# Designing a minibinder for a MalT-like TPR protein

The target is a MalT-like TPR region domain-containing protein from unclassified Elusimicrobiota, possibly a single domain of it.

Target sequence: MKKCLEEKDSYIEGRISESHARRKNSFSTWLKYAEFKLLKGSYALSASGFLNAGIAIEKTNPSIALKTYRKGFEACIKGGLVESAIFLVSRMASLLERRKKFLSASKVYIKMADFCESRSMFFLAADSAEHAAELMRAAGKDISNYQRPAELWLKNADYWAGQKNKADEAWSRRRAALYMEYISK

Starting binder: MSAKLRKKLADLGIEVADELREAQENNSPEEAEKKAEKIYKKASKKFKEIIEDYQKEVKKAAEE

This is the structural model for those sequences.
């Protein structure tokens, strides 16, 4: 004869497996899980929950998905999950770009560039800032920060100079020069 | 960042989400936390490889 706890666990599993409630509860369940783990300082699991929640709601409500991914990014930062933080913001930027929200996407790439710079990841920082400027132009804004990618490509060049890698240094300086010419126009 | 690079990074995020979901649904909370950290470390390694390959492609194209 089964124990009451075993029957209760089996009943709970059956209700969780309902596909209809599972899909809707998947977002709410993952969000509640992520927020609980954040409060507990379990940042890897918190970021996991926010990522899963965002994916679960992305097609239904992209705005909520974006807010959810941002919370996942913040959890990654708190947990020191540097590269994971970057791929979360790239999900946000890709979603915004697919929806032709170019100014919003450029702001996400600026945040990615600033974060990468703070971690001395100058190649990705420069590349992100370059794309942010391109998205600002696509949005019809004349105020794009073309100085930012130029500055970051120079920092990338300085990094490679310190590693005594003249080829990568030269490449980075050439790319910075292209943006400096664009600024002077 | 190229559209190809952005897609590779977004696809990595989907792959990671699938692995994390499985770890959380099939394990105790303590075991899921350890697995999640391992999954993120693996994703960080894949992320680094994706960026290194992209850097090589960009450098090669500029030199030709």
């Amino acid at each position: 004869m089964k124990k009451c706890l075993e029957e209760k666990d089996s009943y709970i599993e059956g209700r969780i497996s309902e596909s209809h409630a599972r899909r809707k509860n998947s977002f709410s369940t993952w969000l509640k899980y992520a927020e609980f783990k954040l409060l507990k300082g379990s940042y890897a699991l918190s970021a996991s929950g926010f990522l899963n929640a965002g994916i679960a709601i992305e097609k239904t409500n992209p705005s909520i998905a974006l807010k959810t991914y941002r919370k996942g990014f913040e959890a990654c930062i708190k947990g020191g999950l540097v590269e994971s933080a970057i791929f979360l913001v790239s999900r946000m930027a890709s979603l915004l770009e697919r929806r032709k929200k170019f100014l919003s996407a450029s702001k996400v790439y600026i945040k990615m560039a600033d974060f990468c710079e703070s971690r001395s990841m100058f190649f990705l920082a420069a590349d992100s800032a370059e794309h942010a400027a391109e998205l600002m132009r696509a949005a019809g804004k004349d105020i794009s920060n073309y100085q930012r990618p130029a500055e970051l490509w120079l920092k990338n060049a300085d990094y490679w100079a310190g590693q005594k890698n003249k080829a990568d240094e030269a490449w980075s300086r050439r790319r910075a020069a292209l943006y400096m010419e664009y600024i002077s126009k | 960042m190229s559209a190809k690079l952005r897609k590779k990074l977004a696809d990595l995020g989907i792959e990671v989400a699938d692995e994390l979901r499985e770890a959380q649904e099939n394990n105790s909370p303590e075991e899921a936390e350890k697995k999640a950290e391992k999954i993120y470390k693996k994703a960080s390694k894949k992320f680094k490889e994706i960026i290194e390959d992209y850097q090589k492609e960009v450098k090669k194209a500029a030199e030709e």

All structures and binding effects here are computed, not measured, and may be mistaken.

## I51Q + K59N

In the binder's second helix, I51 grazes target L124, and K59 forms a salt bridge with target D168. The variant is predicted to bind much less strongly than the starting design, which remains the baseline. No reliable pose emerges, so its contacts are unknown. Burying a polar group or giving up the charge pair could each be costly.

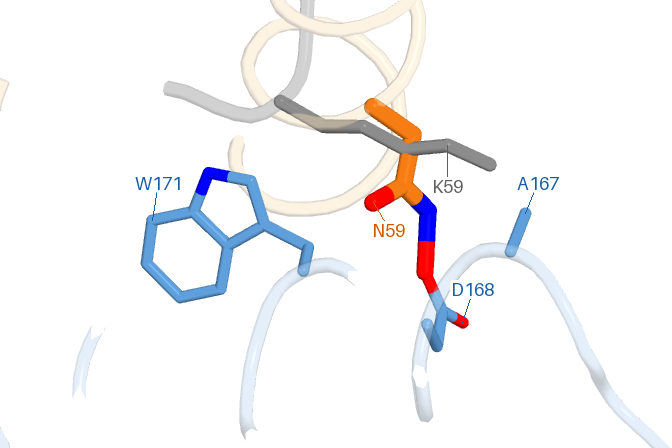
K59N beside target A167, D168 and W171, with the old side chain gray, the new one orange and target residues blue. The close-ups each come from a single predicted structure, whose polar contacts are dashed; only those that persist from model to model count as bonds in the text.

## L20F

L20, in the binder's first helix, rests against target S48. L20F is predicted to favor binding and becomes the baseline. The pose shifts, and the ring reaches target W30, Y33 and L45 while keeping S48. Filling this aromatic, greasy patch apparently outweighs losses elsewhere, including the salt bridge from binder R6 to target E97.

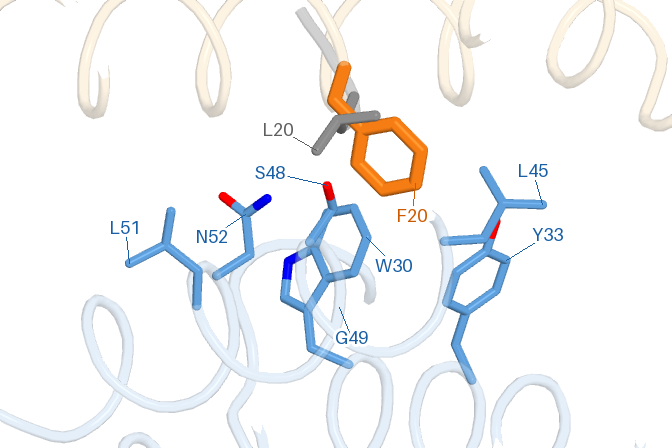
L20F among target W30, Y33, L45 and S48.

## F20L + Y40L + E49K

Binder F20 fills that patch, Y40 lies against target A44 and hydrogen-bonds to its backbone and to S48, and E49 has no lasting partner. These substitutions undermine the predicted interaction, so the baseline stays. L20 keeps only S48, L40 touches A44 without hydrogen bonds, and K49 makes no steady contact. Losing the aromatic side chains probably explains the decline.

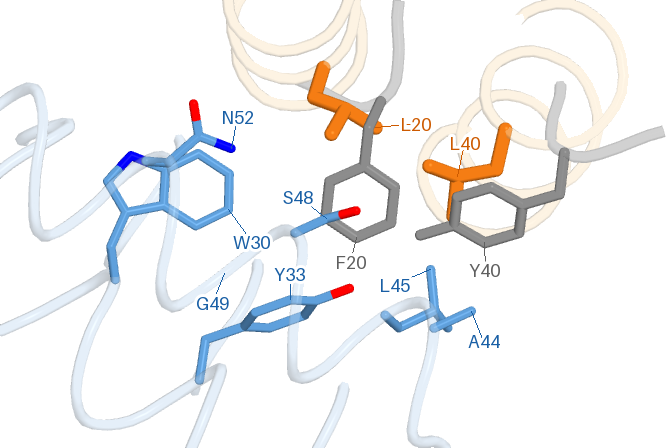
F20L + Y40L with target W30, Y33, A44, L45 and S48.

## F20L + E25D + I51T

Alongside F20, this variant changes binder E25, which brushes target K24, and I51, which brushes target F123 and L124. It is a far weaker predicted hit than the baseline and is dropped. The pose shifts, L20 again reaches only S48, and neither D25 nor T51 holds a contact. The drop exceeds that of the previous F20L variant, hinting that at least one of those light contacts matters.

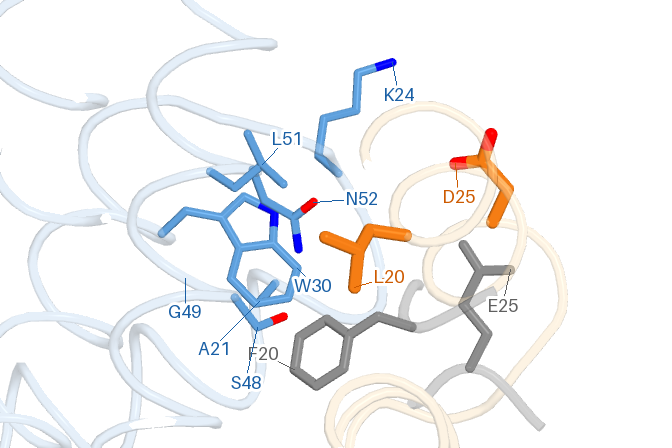
F20L + E25D with target K24, W30 and S48.

## S44T

Binder S44, in the second helix, hydrogen-bonds to target E83. Once S44T is made, predicted binding is about the same, and serine is retained. Threonine only skims E83, which suggests that this hydrogen bond contributes little.

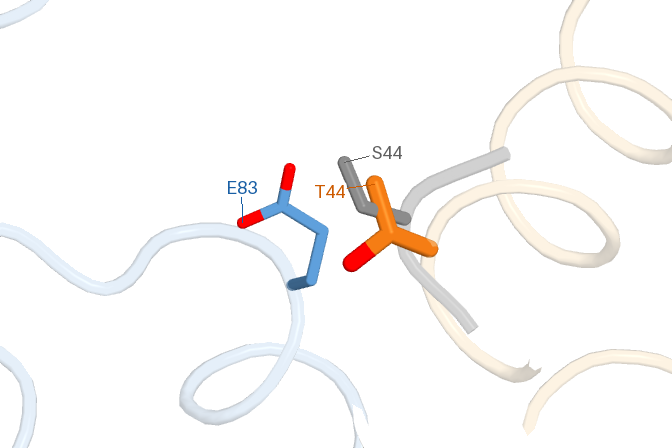
S44T next to target E83.

## A10D + Y54R

Binder A10 makes slight contact with target S90, and Y54 leans on target F123. The variant is predicted to bind much more strongly and becomes the baseline. D10 forms a salt bridge with target R98, while R54 keeps F123 and pairs with target D127. Binder M1 also gains contact with target Y109, M112 and S128. Arginine plausibly fits because its long stem can lie against a ring while its tip meets an acid, though neither substitution is tested alone.

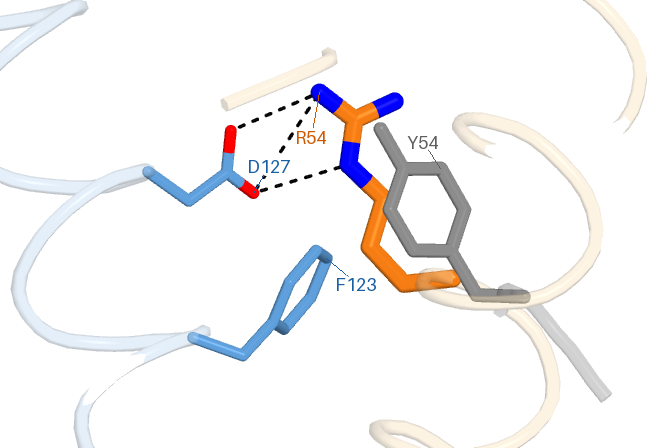
Y54R with target F123 and D127.

## F47V

Binder F47, midway along the second helix, sits against target E83, I86, M121 and L124. F47V is computed to be unfavorable for binding, so phenylalanine stays. Valine touches target E83 and F87 but loses the rest, and binder M1 loses several contacts too. The small side chain probably underfills this largely hydrophobic site.

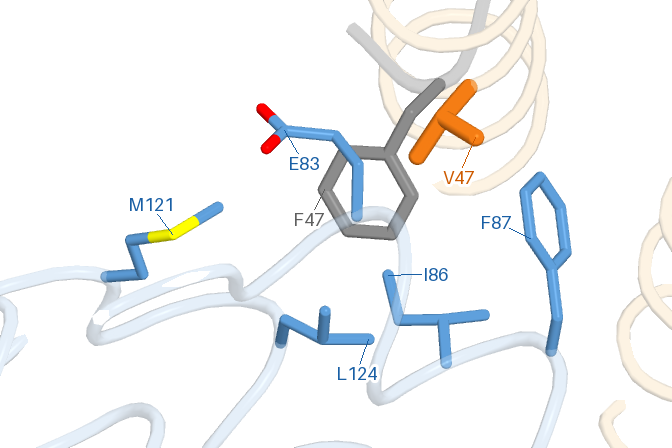
F47V among target E83, I86, F87, M121 and L124.

## L9Q + F20I + R54E

Binder L9 lightly touches target F87, S90 and M112, F20 occupies the W30 patch, and R54 engages target F123 and D127. Together, the substitutions severely undermine the predicted interaction and are discarded. The variant has no dependable pose. Likely causes include the lost ring, a polar group on a mostly greasy surface, and an acid placed near D127.

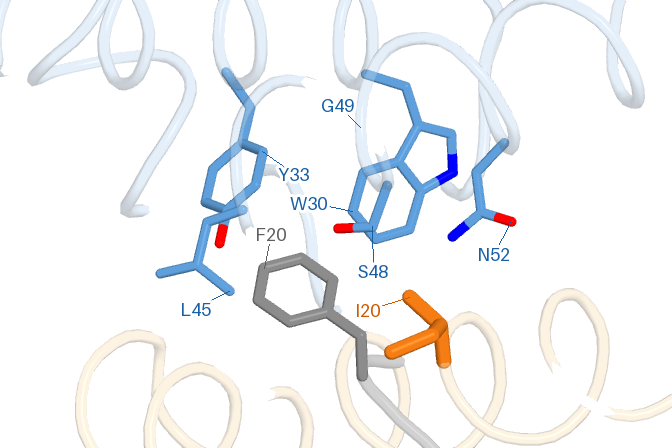
F20I with target W30, Y33, L45 and S48.

## R6K + I14E + A17M + F20L

In the binder's first helix, R6 contacts target E97, Y109 and H131, I14 lies against target R91, and A17 meets target L51 and hydrogen-bonds through its backbone to N52. F20 is also replaced. This is a much weaker predicted hit, leaving the baseline unchanged.

In a shifted pose, K6 keeps E97 and H131, E14 forms a salt bridge with R91, and M17 touches S48 and L51 without the N52 bond. L20 reaches only S48. The new charge pair seems unable to offset the lost ring and possible crowding at position 17.

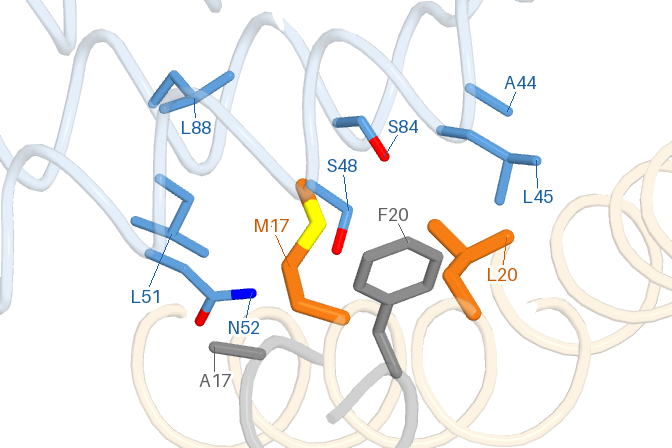
F20L + A17M with target L45, S48, L51 and N52.

## L9F + L12M + A17V + Q55L

Binder L9 and L12 lie by target F87, A17 meets target L51 and N52, and Q55 rests on target F123. With these substitutions, the modelled interaction is greatly weakened, and none is kept. F9 touches target I86, M12 and L55 keep their partners, and V17 adds target I55 but loses the backbone hydrogen bond. Binder M1 loses target M112, S128 and H131. Extra bulk may keep the first helix from seating, but the contacts identify no single cause.

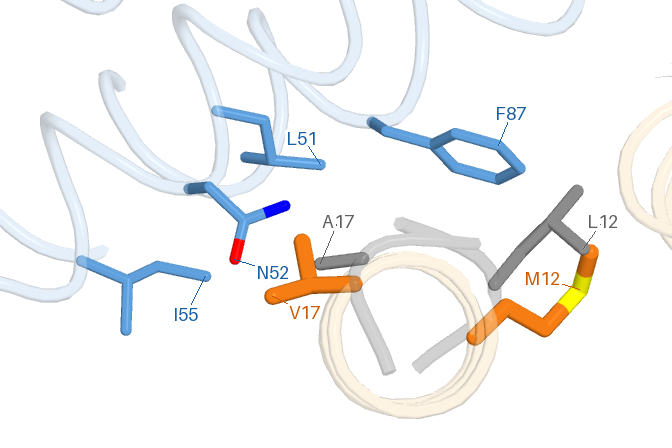
A17V + L12M with target L51, N52, I55 and F87.

## F47K + Q55L

Binder F47 fills the site around target I86, M121 and L124, while Q55 touches target F123. The variant is expected to bind far less strongly than the baseline, which stands. Its pose cannot be assigned with confidence. A charge in that greasy site is a likely problem, consistent with F47V, although Q55L may share the blame.

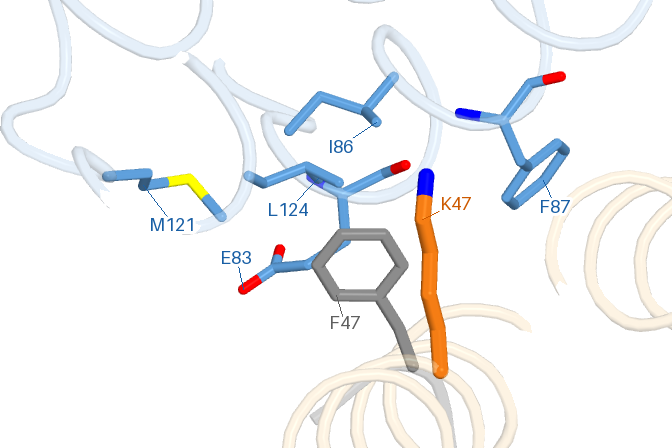
F47K overlaid on the baseline's pose, with target E83, I86, F87, M121 and L124.

## I14L

Binder I14 lies along target R91. I14L is predicted to be neutral for binding and is not carried forward. Leucine contacts target I55 instead, apparently trading one modest contact for another.

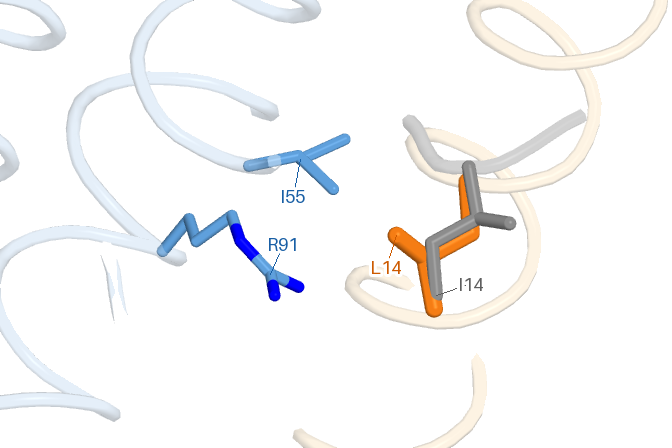
I14L with target I55 and R91.

## R6K + A61E + A62T

Binder R6 engages target E97, Y109 and H131. Near the binder's C-terminus, A61 has no steady partner and A62 grazes target W171 and R174. These substitutions reinforce the predicted interaction, giving a new baseline.

K6 keeps the E97 salt bridge and H131 hydrogen bond. E61 pairs with target R175, and T62 nestles against W171, R174 and R175, hydrogen-bonding to both arginines. Since K6 adds no contact, the gain probably comes from the C-terminal pair. Binder K59 loses its bridge to target D168, so that bridge looks dispensable.

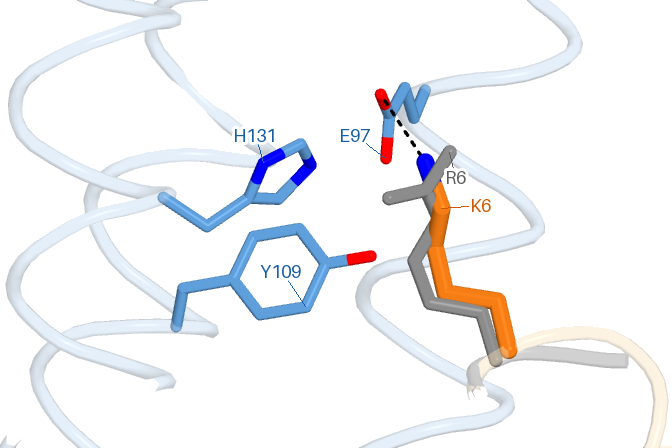
R6K with target E97, Y109 and H131.

## Y40M + I51V + Q55R

Binder Y40 contacts target A44, L81 and S84 and hydrogen-bonds to S48. I51 touches target F123 and L124, and Q55 touches F123 and W171. The variant is a weaker predicted hit and is set aside. M40 only brushes S48 and S84, V51 keeps its partners, and R55 adds a salt bridge with target D168. Binder R54, however, now sits near the like-charged target R175. That repulsion and the lost tyrosine may outweigh the new bridge.

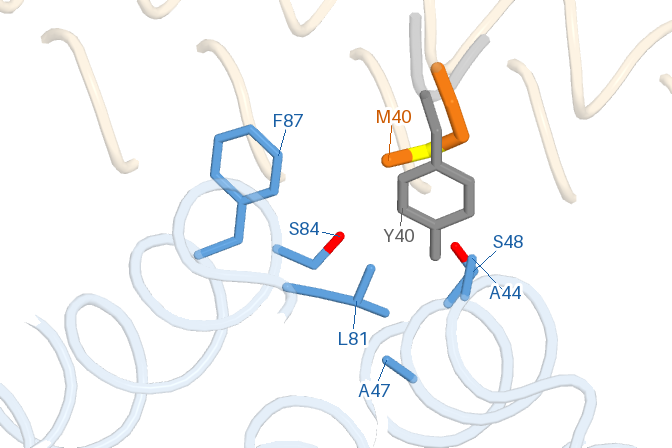
Y40M with target A44, S48, L81 and S84.

## L5F + Q24M + P29I + A36H

Binder L5 skims target L124 and D127, while Q24 lies against target W30 and Y33, hydrogen-bonding to the latter. P29 has no stable contact, and A36 grazes target L45. Once these substitutions are made, the predicted interaction is strengthened, and the variant becomes the baseline.

F5 settles against L124, and M24 trades the hydrogen bond for added contact with target A21. H36 reaches target A44 and L45 and hydrogen-bonds to S48, while I29 has no steady partner. Fuller packing probably helps, despite binder D10 losing target R98, but no substitution can be credited individually.

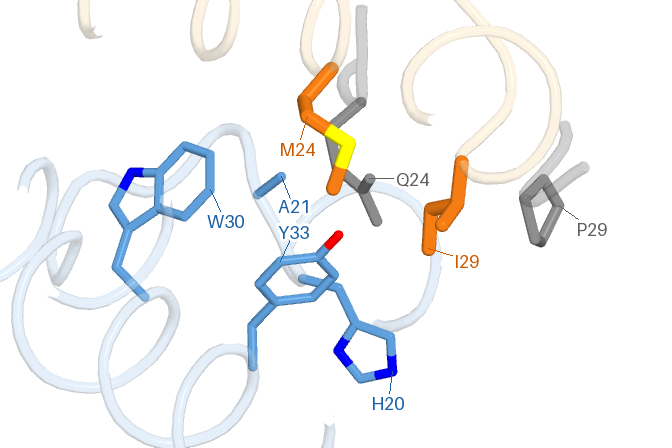
Q24M + P29I with target H20, A21, W30 and Y33.

## The final design

The best design carries L5F + R6K + A10D + L20F + Q24M + P29I + A36H + Y54R + A61E + A62T. It is predicted to bind far better than the starting binder, with a confidently modelled interface.

Final sequence: MSAKFKKKLDDLGIEVADEFREAMENNSIEEAEKKHEKIYKKASKKFKEIIEDRQKEVKKETEE

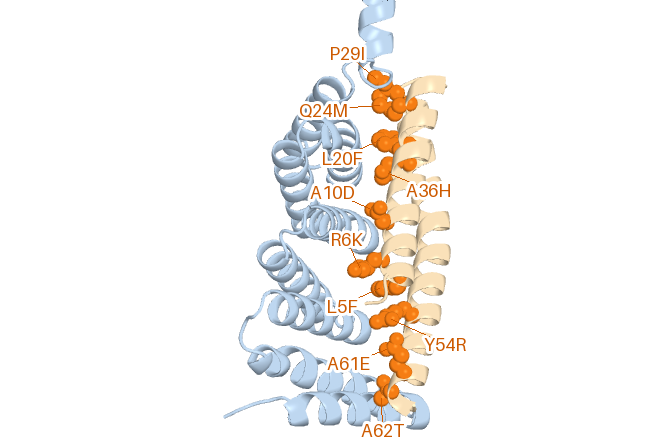
The final complex, with the target pale blue, the binder pale orange and side chains that differ from the start as orange spheres.

## What this target wants

The predictions most clearly favor phenylalanine at binder position 20, against target W30, Y33 and L45, and at 47, against target I86 and M121. With less direct evidence, they favor tyrosine at binder position 40, isoleucine at 51, a small residue at 17, and fuller side chains at 5 and 36.

Around these, the predictions favor complementary charges: binder K6 with target E97, binder D10 with target R91 or R98, binder R54 with target D127, and binder E61 with target R175. Binder T62 adds hydrogen bonds to the target's arginines. Conservative changes at binder positions 14 and 44 appear tolerated.

The predictions argue against shrinking the aromatic anchors, putting polar or charged groups on greasy surfaces, or placing an acid near target D127. An added salt bridge does not appear to make up for a lost anchor.